# Side-chain swaps in an antibody Fv modelled against a bacterial nucleotidyl transferase domain protein

The starting design was an antibody Fv set against helices and neighbouring loops of its target, a bacterial polymerase nucleotidyl transferase domain-containing protein. Every structure and effect described here was computed, and none was measured.

Target sequence: MKQTIINKLREFFTLQPVEKVWIFGSYSRGEESKESDIDILVRFDKSANVTLFKYISIVNALQSLLRKKIDLVEEGQLKDFAKDSAEQDKILIYERKA

Starting design: VH: QVQLQQSDAELVKPGASVKISCKASGYDLVYFSMHWVKQKPEQGLEWIGYILTAENSIKYNEKFKGKATLTADKSSSTAYMQLNSLTSEDSAVYFCKMGGLSYWGQGTTLTVSS VL: DIVMTQSQKFMSTSLGNRVSVTCKASQNIGNRLAWFQQKPGQSPKTLIYSASYRASGVPDRFTGSGSGTDFTLTINNVQSEDLAEYFCQQHKNYPWTFGGGTKLEIK

Predicted complex (target, then binder):
């Protein structure tokens, strides 16, 4: 996976109401094609009241920044069939310290 | 490649208003906060505020409320800062900076001269 | 407002040396601190964000460390192009605030 993508994601999430951000899926495994979505797992701040509007705003910003389709998934919202795969391949890219 | 191009230096009289522009290329300005920073020689840097059009969010440093007004035009990908009731204390270099990205404008020098 | 203090206004060093620029926050800011480099007549350049992550294109001889209230920018193997002023900035609470700056001179 390209370090430039990780750097852009890290800097972007610095100003977002998130505690942790991971990449998972094909990008975390180095199996991505030019057509691949970037799968991002996020843990929002507990005190953040993240609305659907804010969620969509983040997705739109990331798609503009990376010029790729973004699949942004909140921790705990993964479907059961995807949970084990995501836990095996997720890579922590950003962490906020309290 | 993102670039932030600011408008040219301004020389204005006290009491006037000025509108400084910051045009973004490479990204859609709407989805990223645009921050404004004031720098006077030997006084360091002061954060003025930001505008984030996609979230209808504008925030000001209390020190600059009433002095600065932040706007953006999504069709031209340009952010603006208007400074009102200018005094010599407003003479400074003003920078725009995209939030969450490592891009700064080149700066706009404002000189308020009687 | 959170006050950011850079206690040394000037520092002198020689080429190849290691130098550390310090920054202290008046309250706990976690890791929500950035470092900037500014050369005369230029806009600031982001070096470090989130206390320890290097911005794109920044040499790895620049490192950031610390959390909470005490932060350090370390420049290893100082080069002639490192002649600049260095500012810290917190982004935990609005208004965002900057340190007063540290001017690095090379002798």
């Amino acid at each position: 996976m390209k370090q430039t993508i990780i750097n852009k994601l890290r800097e972007f999430f610095t100003l977002q109401p998130v505690e942790k951000v991971w990449i998972f899926g094909s990008y975390s495994r180095g199996e991505e094609s030019k057509e691949s979505d970037i799968d991002i797992l996020v843990r929002f701040d507990k005190s953040a009241n993240v609305t659907l509007f804010k969620y969509i705003s983040i997705v739109n910003a990331l798609q503009s920044l990376l010029r790729k389709k973004i699949d942004l998934v909140e921790e705990g919202q993964l479907k059961d069939f995807a949970k084990d795969s995501a836990e095996q391949d997720k890579i922590l890219i950003y962490e906020r310290k309290a | 490649q993102v670039q932030l191009q600011q408008s040219d230096a301004e020389l204005v009289k006290p009491g006037a208003s000025v509108k400084i522009s910051c045009k973004a290329s490479g990204y859609d300005l709407v989805y990223f906060s645009m921050h404004w920073v004031k720098q006077k020689p030997e006084q360091g840097l002061e954060w003025i505020g930001y505008i984030l059009t996609a979230e209808n969010s504008i925030k000001y440093n209390e020190k600059f409320k009433g002095k600065a007004t932040l706007t953006a035009d999504k069709s031209s990908s340009t952010a603006y800062m208007q400074l009102n009731s200018l005094t010599s204390e407003d003479s400074a270099v003003y920078f725009c900076k995209m939030g969450g990205l490592s891009y700064w404008g080149q700066g706009t020098t404002l000189t308020v001269s009687s | 407002d959170i006050v950011m203090t850079q206690s040394q206004k000037f520092m002198s060093t020689s080429l190849g040396n290691r130098v550390s620029v310090t920054c202290k926050a008046s309250q706990n800011i976690g890791n929500r601190l950035a470092w900037f480099q500014q050369k005369p007549g230029q806009s600031p350049k982001t070096l470090i964000y989130s206390a320890s992550y290097r911005a794109s294109g920044v040499p790895d001889r620049f490192t950031g460390s610390g959390s909470g209230t005490d932060f350090t920018l370390t420049i290893n193997n100082v080069q002639s192009e490192d002649l600049a002023e260095y500012f810290c900035q917190q982004h935990k609470n609005y208004p965002w605030t900057f340190g007063g700056g540290t001017k690095l001179e090379i002798k």

Numbering runs sequentially along each chain, and binder residues are labelled heavy or light. Heavy CDR-H1 and CDR-H2 lay along the target helix running from Lys54 to Leu65, while CDR-H3 met target Glu11, Phe12 and Leu65. The light chain covered target Asn7 to Leu15 and Tyr94 to Lys97. Each trial was built on, and compared with, the best design so far, called the template.

## Trial 1: light Y53S

Light Tyr53, in CDR-L2, rested against target Arg10 and Tyr94. With serine there, the design was predicted to bind worse, and no reliable pose emerged. Serine is probably too short to replace the ring's packing.

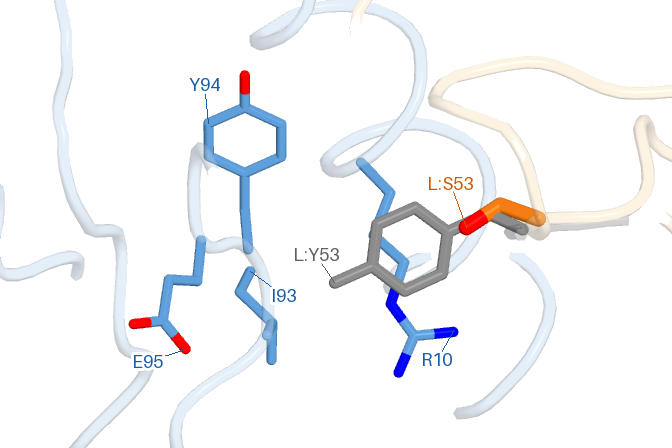
Light Y53S near target Arg10 and Tyr94, with the old side chain gray, the new one orange and target residues blue. Dashes in these pictures mark polar contacts in a single prediction; only those that persist from model to model count as bonds in the text.

## Trial 2: heavy Y31T, light W96F

Heavy Tyr31 (CDR-H1) lay on target Asn60 and Ala61, and light Trp96 (CDR-L3) on target Leu15. Predicted affinity decreased sharply. The complex could not be placed with confidence, and either smaller side chain could have been responsible.

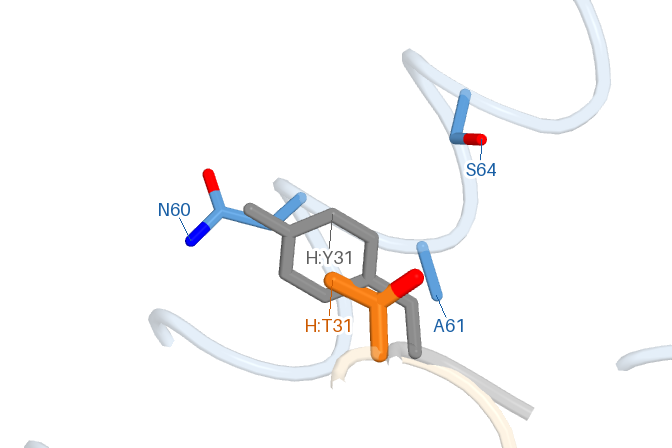
Heavy Y31T with target Asn60, Ala61 and Ser64.

## Trial 3: heavy E55L, light Y53R

Heavy Glu55 (CDR-H2) formed a salt bridge with target Lys54 and a hydrogen bond with Ser57, while light Tyr53 covered target Arg10 and Tyr94. The pair was predicted to weaken binding greatly, leaving the pose uncertain. Leucine cannot make those polar bonds, and the new arginine may have repelled target Arg10.

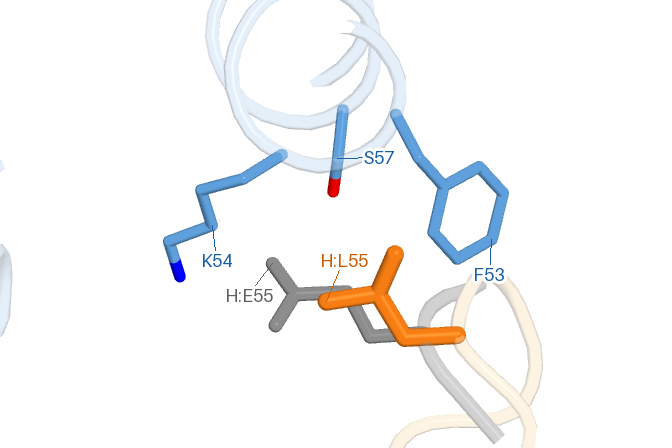
Heavy E55L, overlaid on the template's pose, with target Phe53, Lys54 and Ser57.

## Trial 4: heavy G100P, heavy L101I

In CDR-H3, heavy Gly100 shared a backbone hydrogen bond with target Phe12, and heavy Leu101 touched target Leu65. Predicted affinity was essentially unchanged, so the template stayed. Heavy Pro100 packed against target Phe12, perhaps offsetting the lost bond, and heavy Ile101 kept the Leu65 contact.

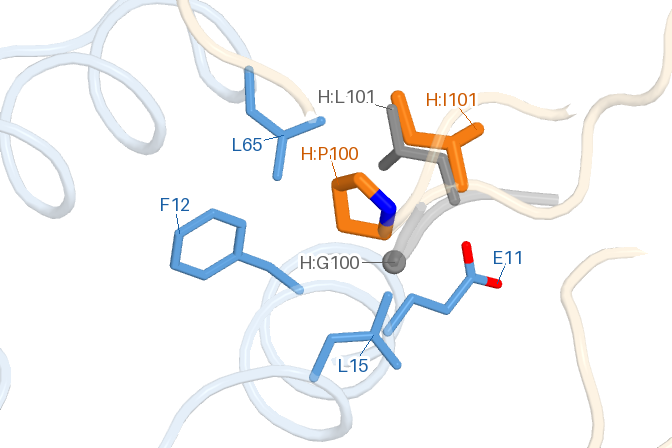
Heavy G100P and L101I with target Glu11, Phe12, Leu15 and Leu65.

## Trial 5: heavy Y31A, light N31S

Heavy Tyr31 contacted target Asn60 and Ala61. Light Asn31 (CDR-L1) lay against target Arg96 and Lys97 and hydrogen-bonded to the backbone of Glu95 and Lys97. The variant scored about level with the template and was not kept. Heavy Ala31 still touched target Ala61, light Ser31 bonded to the Lys97 backbone, and light Arg32 gained a salt bridge with target Asp45, possibly compensating for lost packing.

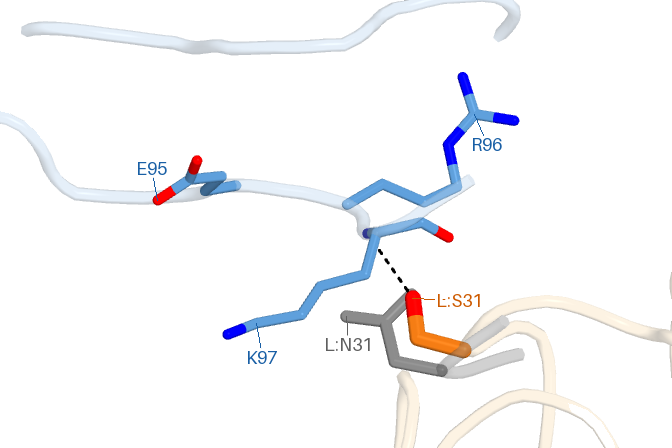
Light N31S with target Glu95, Arg96 and Lys97.

## Trial 6: light Y49R

The framework residue light Tyr49 packed against target Arg10 and Glu11 and hydrogen-bonded to the Asn7 backbone. Arginine was far inferior by the score and gave no dependable pose. Although target Glu11 offered an opposite charge, losing the ring and placing a cation beside target Arg10 probably cost more.

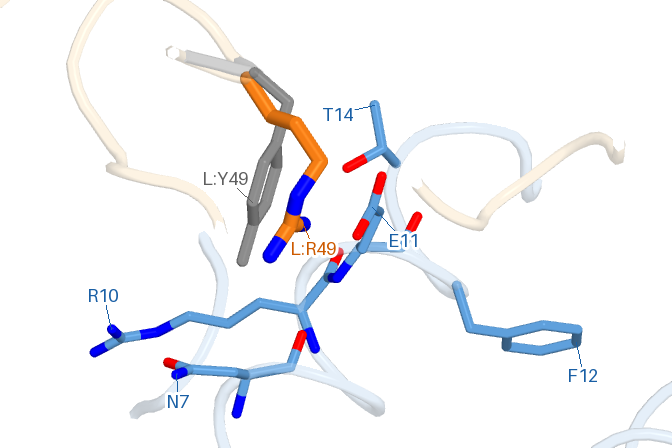
Light Y49R, overlaid on the template's pose, with target Asn7, Arg10 and Glu11.

## Trial 7: light N31D, light Y49F

Light Asn31 bonded to the backbone of target Glu95 and Lys97, and light Tyr49 to that of target Asn7. The double swap was predicted to boost binding and became the template.

Light Asp31 kept the Lys97 bonding and put a negative charge by target Arg96 and Lys97, which plausibly suited that basic loop. Light Phe49 gave up the hydrogen bond but packed against target Arg10, Glu11 and Thr14. Light Ser50 and Tyr53 gained hydrogen bonds to target Tyr94 and the Glu95 backbone, respectively. This trial alone could not divide the credit.

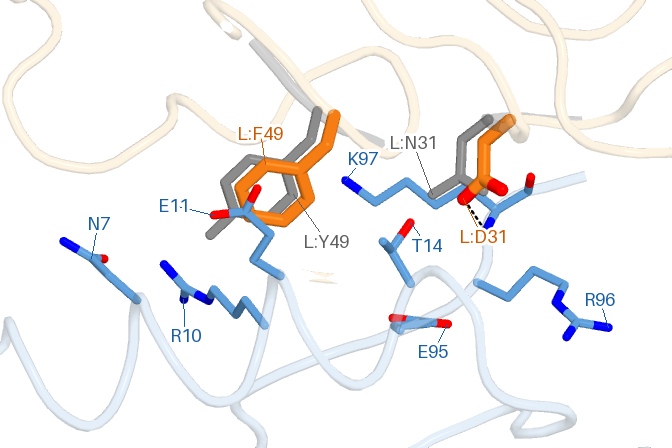
Light N31D and Y49F with target Arg10, Glu11, Thr14, Arg96 and Lys97.

## Trial 8: heavy F32R

Heavy Phe32 (CDR-H1) sat among target Phe12, Ala61, Ser64 and Leu65. The swap was predicted to diminish binding severely. Arginine retained only the Phe12 contact, and its charge was probably ill suited to this largely nonpolar patch.

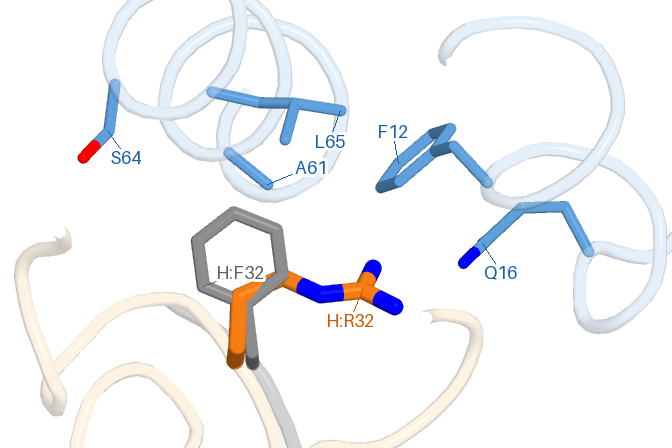
Heavy F32R with target Phe12, Ala61, Ser64 and Leu65.

## Trial 9: heavy G100M, heavy L101A

Heavy Gly100 held its backbone bond to target Phe12, while heavy Leu101 now only grazed target Glu11 and Leu65. Predicted affinity increased, and both swaps entered the template.

Heavy Met100 packed against target Glu11 and Leu65, and heavy Ala101 touched Glu11 and bonded to it backbone to backbone. Light Ser56 gained a backbone hydrogen bond to target Glu11 as heavy Ser102 lost one. Moving the bulk one position along may have fitted the loop more closely to the helix.

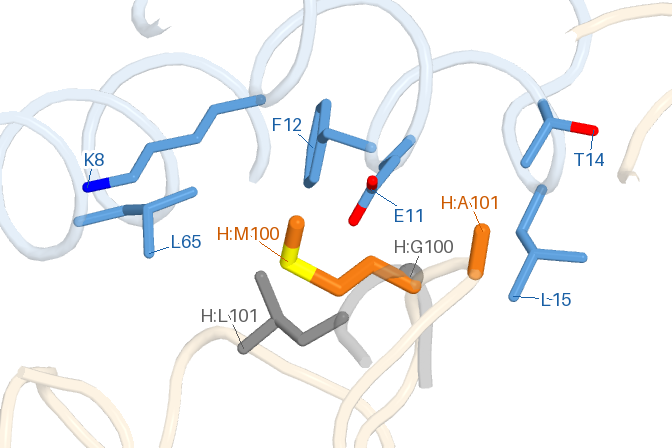
Heavy G100M and L101A with target Glu11, Phe12 and Leu65.

## Trial 10: heavy G99R, light F49Y

Heavy Gly99 (CDR-H3) scarcely reached target Leu15, and light Phe49 covered target Arg10, Glu11 and Thr14. This design was predicted to bind much worse. Light Tyr49 bonded to the backbone of target Asn7 and Glu11, but heavy Arg99 made only glancing contacts, and heavy Ala101 lost its bond to Glu11. The arginine may have crowded the loop, though its effect was not isolated.

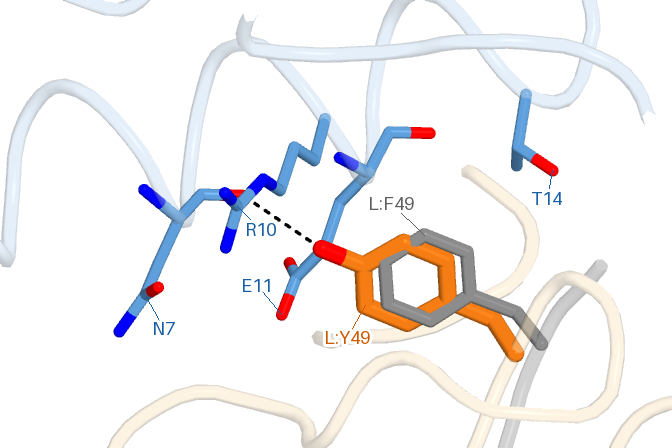
Light F49Y with target Asn7, Arg10, Glu11 and Thr14.

## Trial 11: heavy G26P, light W96L

Heavy Gly26 (CDR-H1) brushed target Ser64 and Arg67, and light Trp96 rested on target Leu15. Together the swaps were predicted to weaken binding substantially. Light Leu96 held no stable target contact, and heavy Pro26 remained peripheral. As in trial 2, losing the large ring was a possible cause, but proline could also have strained its loop.

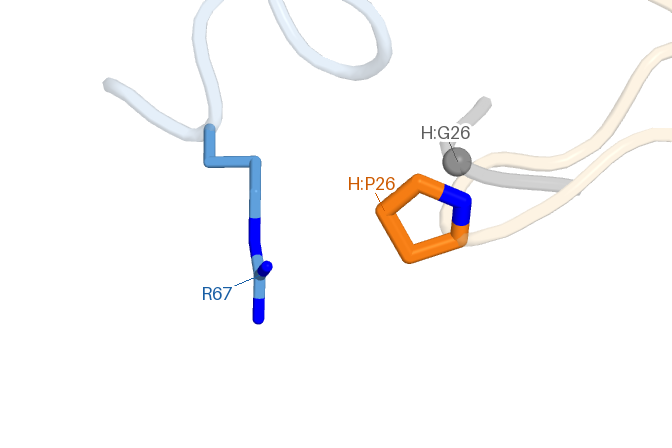
Heavy G26P with target Arg67.

## Trial 12: light G30I, light S50H

Light Gly30 (CDR-L1) lay just within reach of target Ala98, and light Ser50 (CDR-L2) hydrogen-bonded to target Thr14 and Tyr94. Predicted affinity fell steeply. Light Ile30 added packing against target Lys97 and Ala98, but light His50 lost both hydrogen bonds, and heavy Phe32 and Glu55 shed contacts. The added bulk may have shifted the whole Fv.

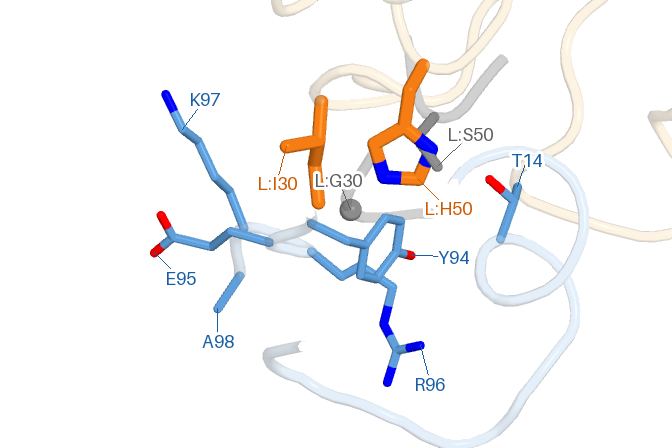
Light S50H and G30I with target Thr14, Tyr94, Lys97 and Ala98.

## Trial 13: light D31N, light F49Y

These swaps reversed trial 7. Light Asp31 by now formed a salt bridge with target Arg96, and light Phe49 lay over target Arg10, Glu11 and Thr14. The result was markedly inferior by the score. Light Asn31 bonded to the target backbone but could not supply the salt bridge. Light Tyr49 kept the ring contacts, while light Ser50 lost its hold on target Tyr94.

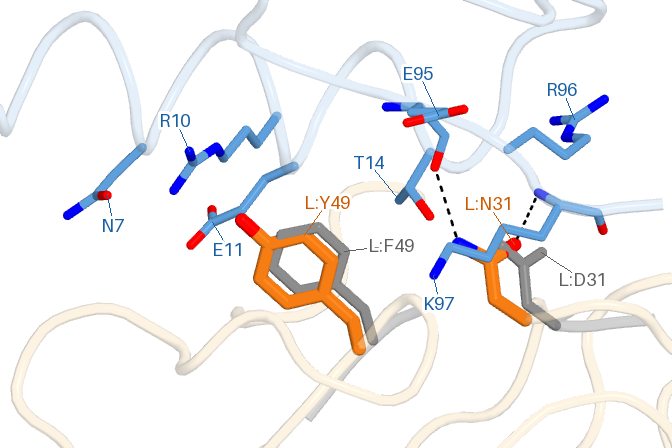
Light D31N and F49Y with target Arg10, Glu11, Thr14, Arg96 and Lys97.

## Trial 14: light F49Y

Light Phe49, on target Arg10, Glu11 and Thr14, was swapped alone. Tyrosine was predicted to diminish binding. It packed against the same residues without adding a hydrogen bond, and light Ser50 and Ser56 each lost a contact. The hydroxyl may cost more to accommodate than it returns, even when bonded as in the starting design. The larger drop in trial 13 suggested that light Asp31 also contributed.

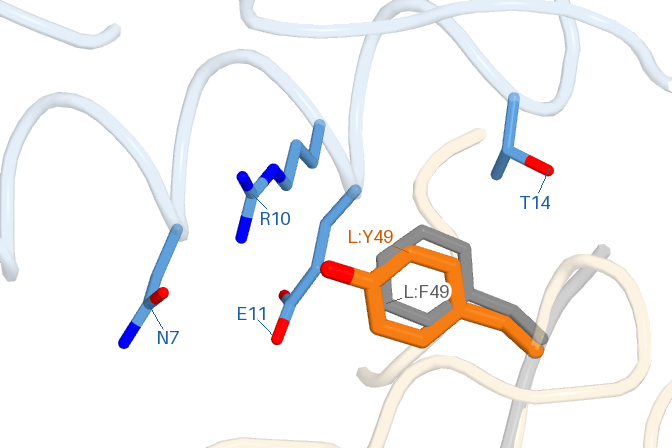
Light F49Y with target Asn7, Arg10, Glu11 and Thr14.

## Trial 15: heavy S102R, light S56L

Heavy Ser102 (CDR-H3) and the backbone of light Ser56 (CDR-L2) both hydrogen-bonded to target Glu11. The variant was predicted to bind worse. Light Leu56 kept its bond and reached target Asn7, whereas heavy Arg102 hardly met Glu11. A short hydroxyl probably fitted there better than a long cation, although the swaps were not separated.

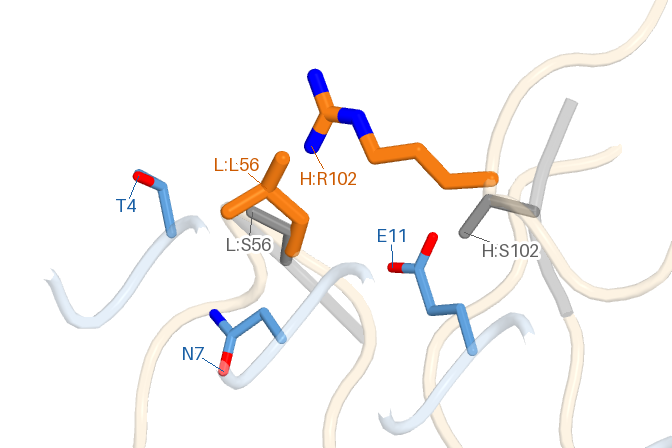
Light S56L and heavy S102R with target Thr4, Asn7 and Glu11.

## Trial 16: heavy F32S, light R32L

Heavy Phe32 packed against target Phe12, Ala61 and Leu65, and light Arg32 (CDR-L1) lay against the like-charged target Arg96. Predicted affinity decreased greatly. Light Leu32 kept the Arg96 contact without the repulsion, but heavy Ser32 made no lasting contact. Together with trial 8, this pointed to the lost phenylalanine as a likely cause.

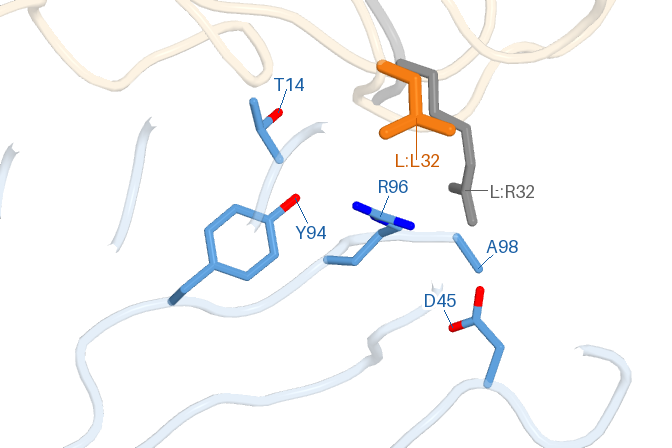
Light R32L with target Asp45, Tyr94 and Arg96.

## Trial 17: heavy D28T, light G30N

The backbone of heavy Asp28 (CDR-H1) bonded to target Ser64, and light Gly30 skimmed target Ala98. The pair was inferior by the score. Heavy Thr28 kept the bond, light Asn30 packed against target Ala98, and light Arg32 gained hydrogen bonds. Light Ser50 lost its packing on target Tyr94, but the contacts did not clearly explain the decline.

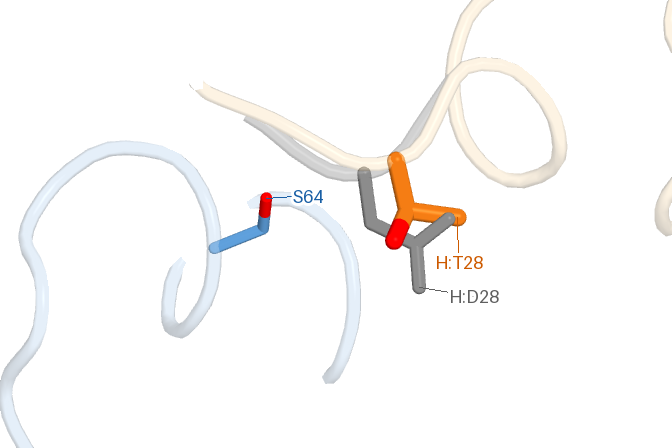
Heavy D28T with target Ser64.

## Trial 18: heavy L52F

Heavy Leu52 (CDR-H2) had no consistent contact with the target. Phenylalanine was predicted to strengthen binding and was carried forward. Its ring only brushed target Lys54 and Ser57, and heavy Glu55 lost its packing against Ser57, so the contacts did not account for the gain.

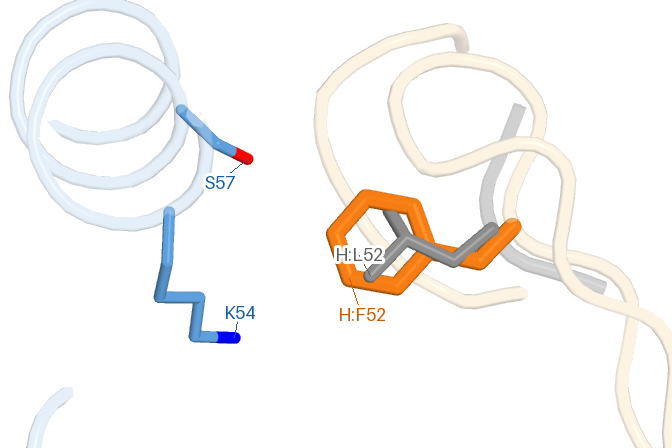
Heavy L52F with target Lys54 and Ser57.

## The resulting design

The best design overall came from trial 18 and carried heavy L52F, G100M and L101A with light N31D and Y49F. It was predicted to bind far better than the starting design, with a confidently modelled interface.

Final design: VH: QVQLQQSDAELVKPGASVKISCKASGYDLVYFSMHWVKQKPEQGLEWIGYIFTAENSIKYNEKFKGKATLTADKSSSTAYMQLNSLTSEDSAVYFCKMGMASYWGQGTTLTVSS VL: DIVMTQSQKFMSTSLGNRVSVTCKASQNIGDRLAWFQQKPGQSPKTLIFSASYRASGVPDRFTGSGSGTDFTLTINNVQSEDLAEYFCQQHKNYPWTFGGGTKLEIK

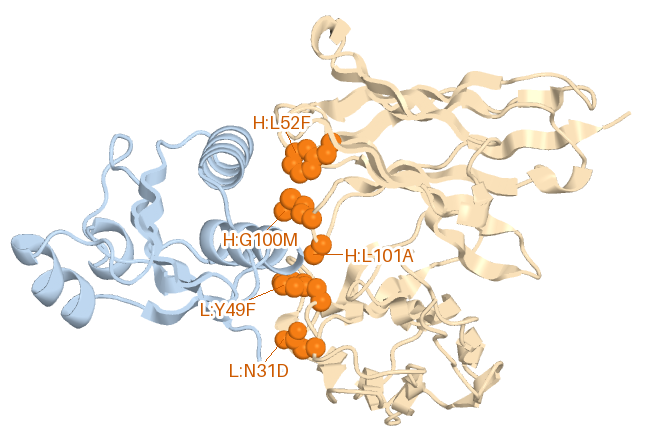
The whole final complex, with the target pale blue, the binder pale orange and side chains differing from the start as orange spheres.

## What the target wants from a binder

The predictions favored nonpolar cover for target Phe12, Ala61 and Leu65, supplied by heavy Phe32 and by heavy Met100 paired with a small Ala101. They also favored aromatic rings: light Phe49 over target Arg10, Glu11 and Thr14, light Tyr53 over Arg10 and Tyr94, and, less certainly, light Trp96 on Leu15. Phenylalanine was preferred at heavy position 52 for unclear reasons.

Among polar contacts, the favored designs set acids against the target's bases, with light Asp31 at Arg96 and heavy Glu55 at Lys54. They kept short hydroxyls at light Ser50, for target Thr14 and Tyr94, and at heavy Ser102, for target Glu11. The evidence for heavy Glu55 and both serines came only from paired swaps.

The predictions argued against a hydroxyl on the ring at light position 49, against shrinking the four main aromatic contacts, and against introducing arginine, which fared worse in every variant that added one, even near target Glu11. Larger residues at light position 30 added contacts, but neither paired swap that included one improved predicted binding.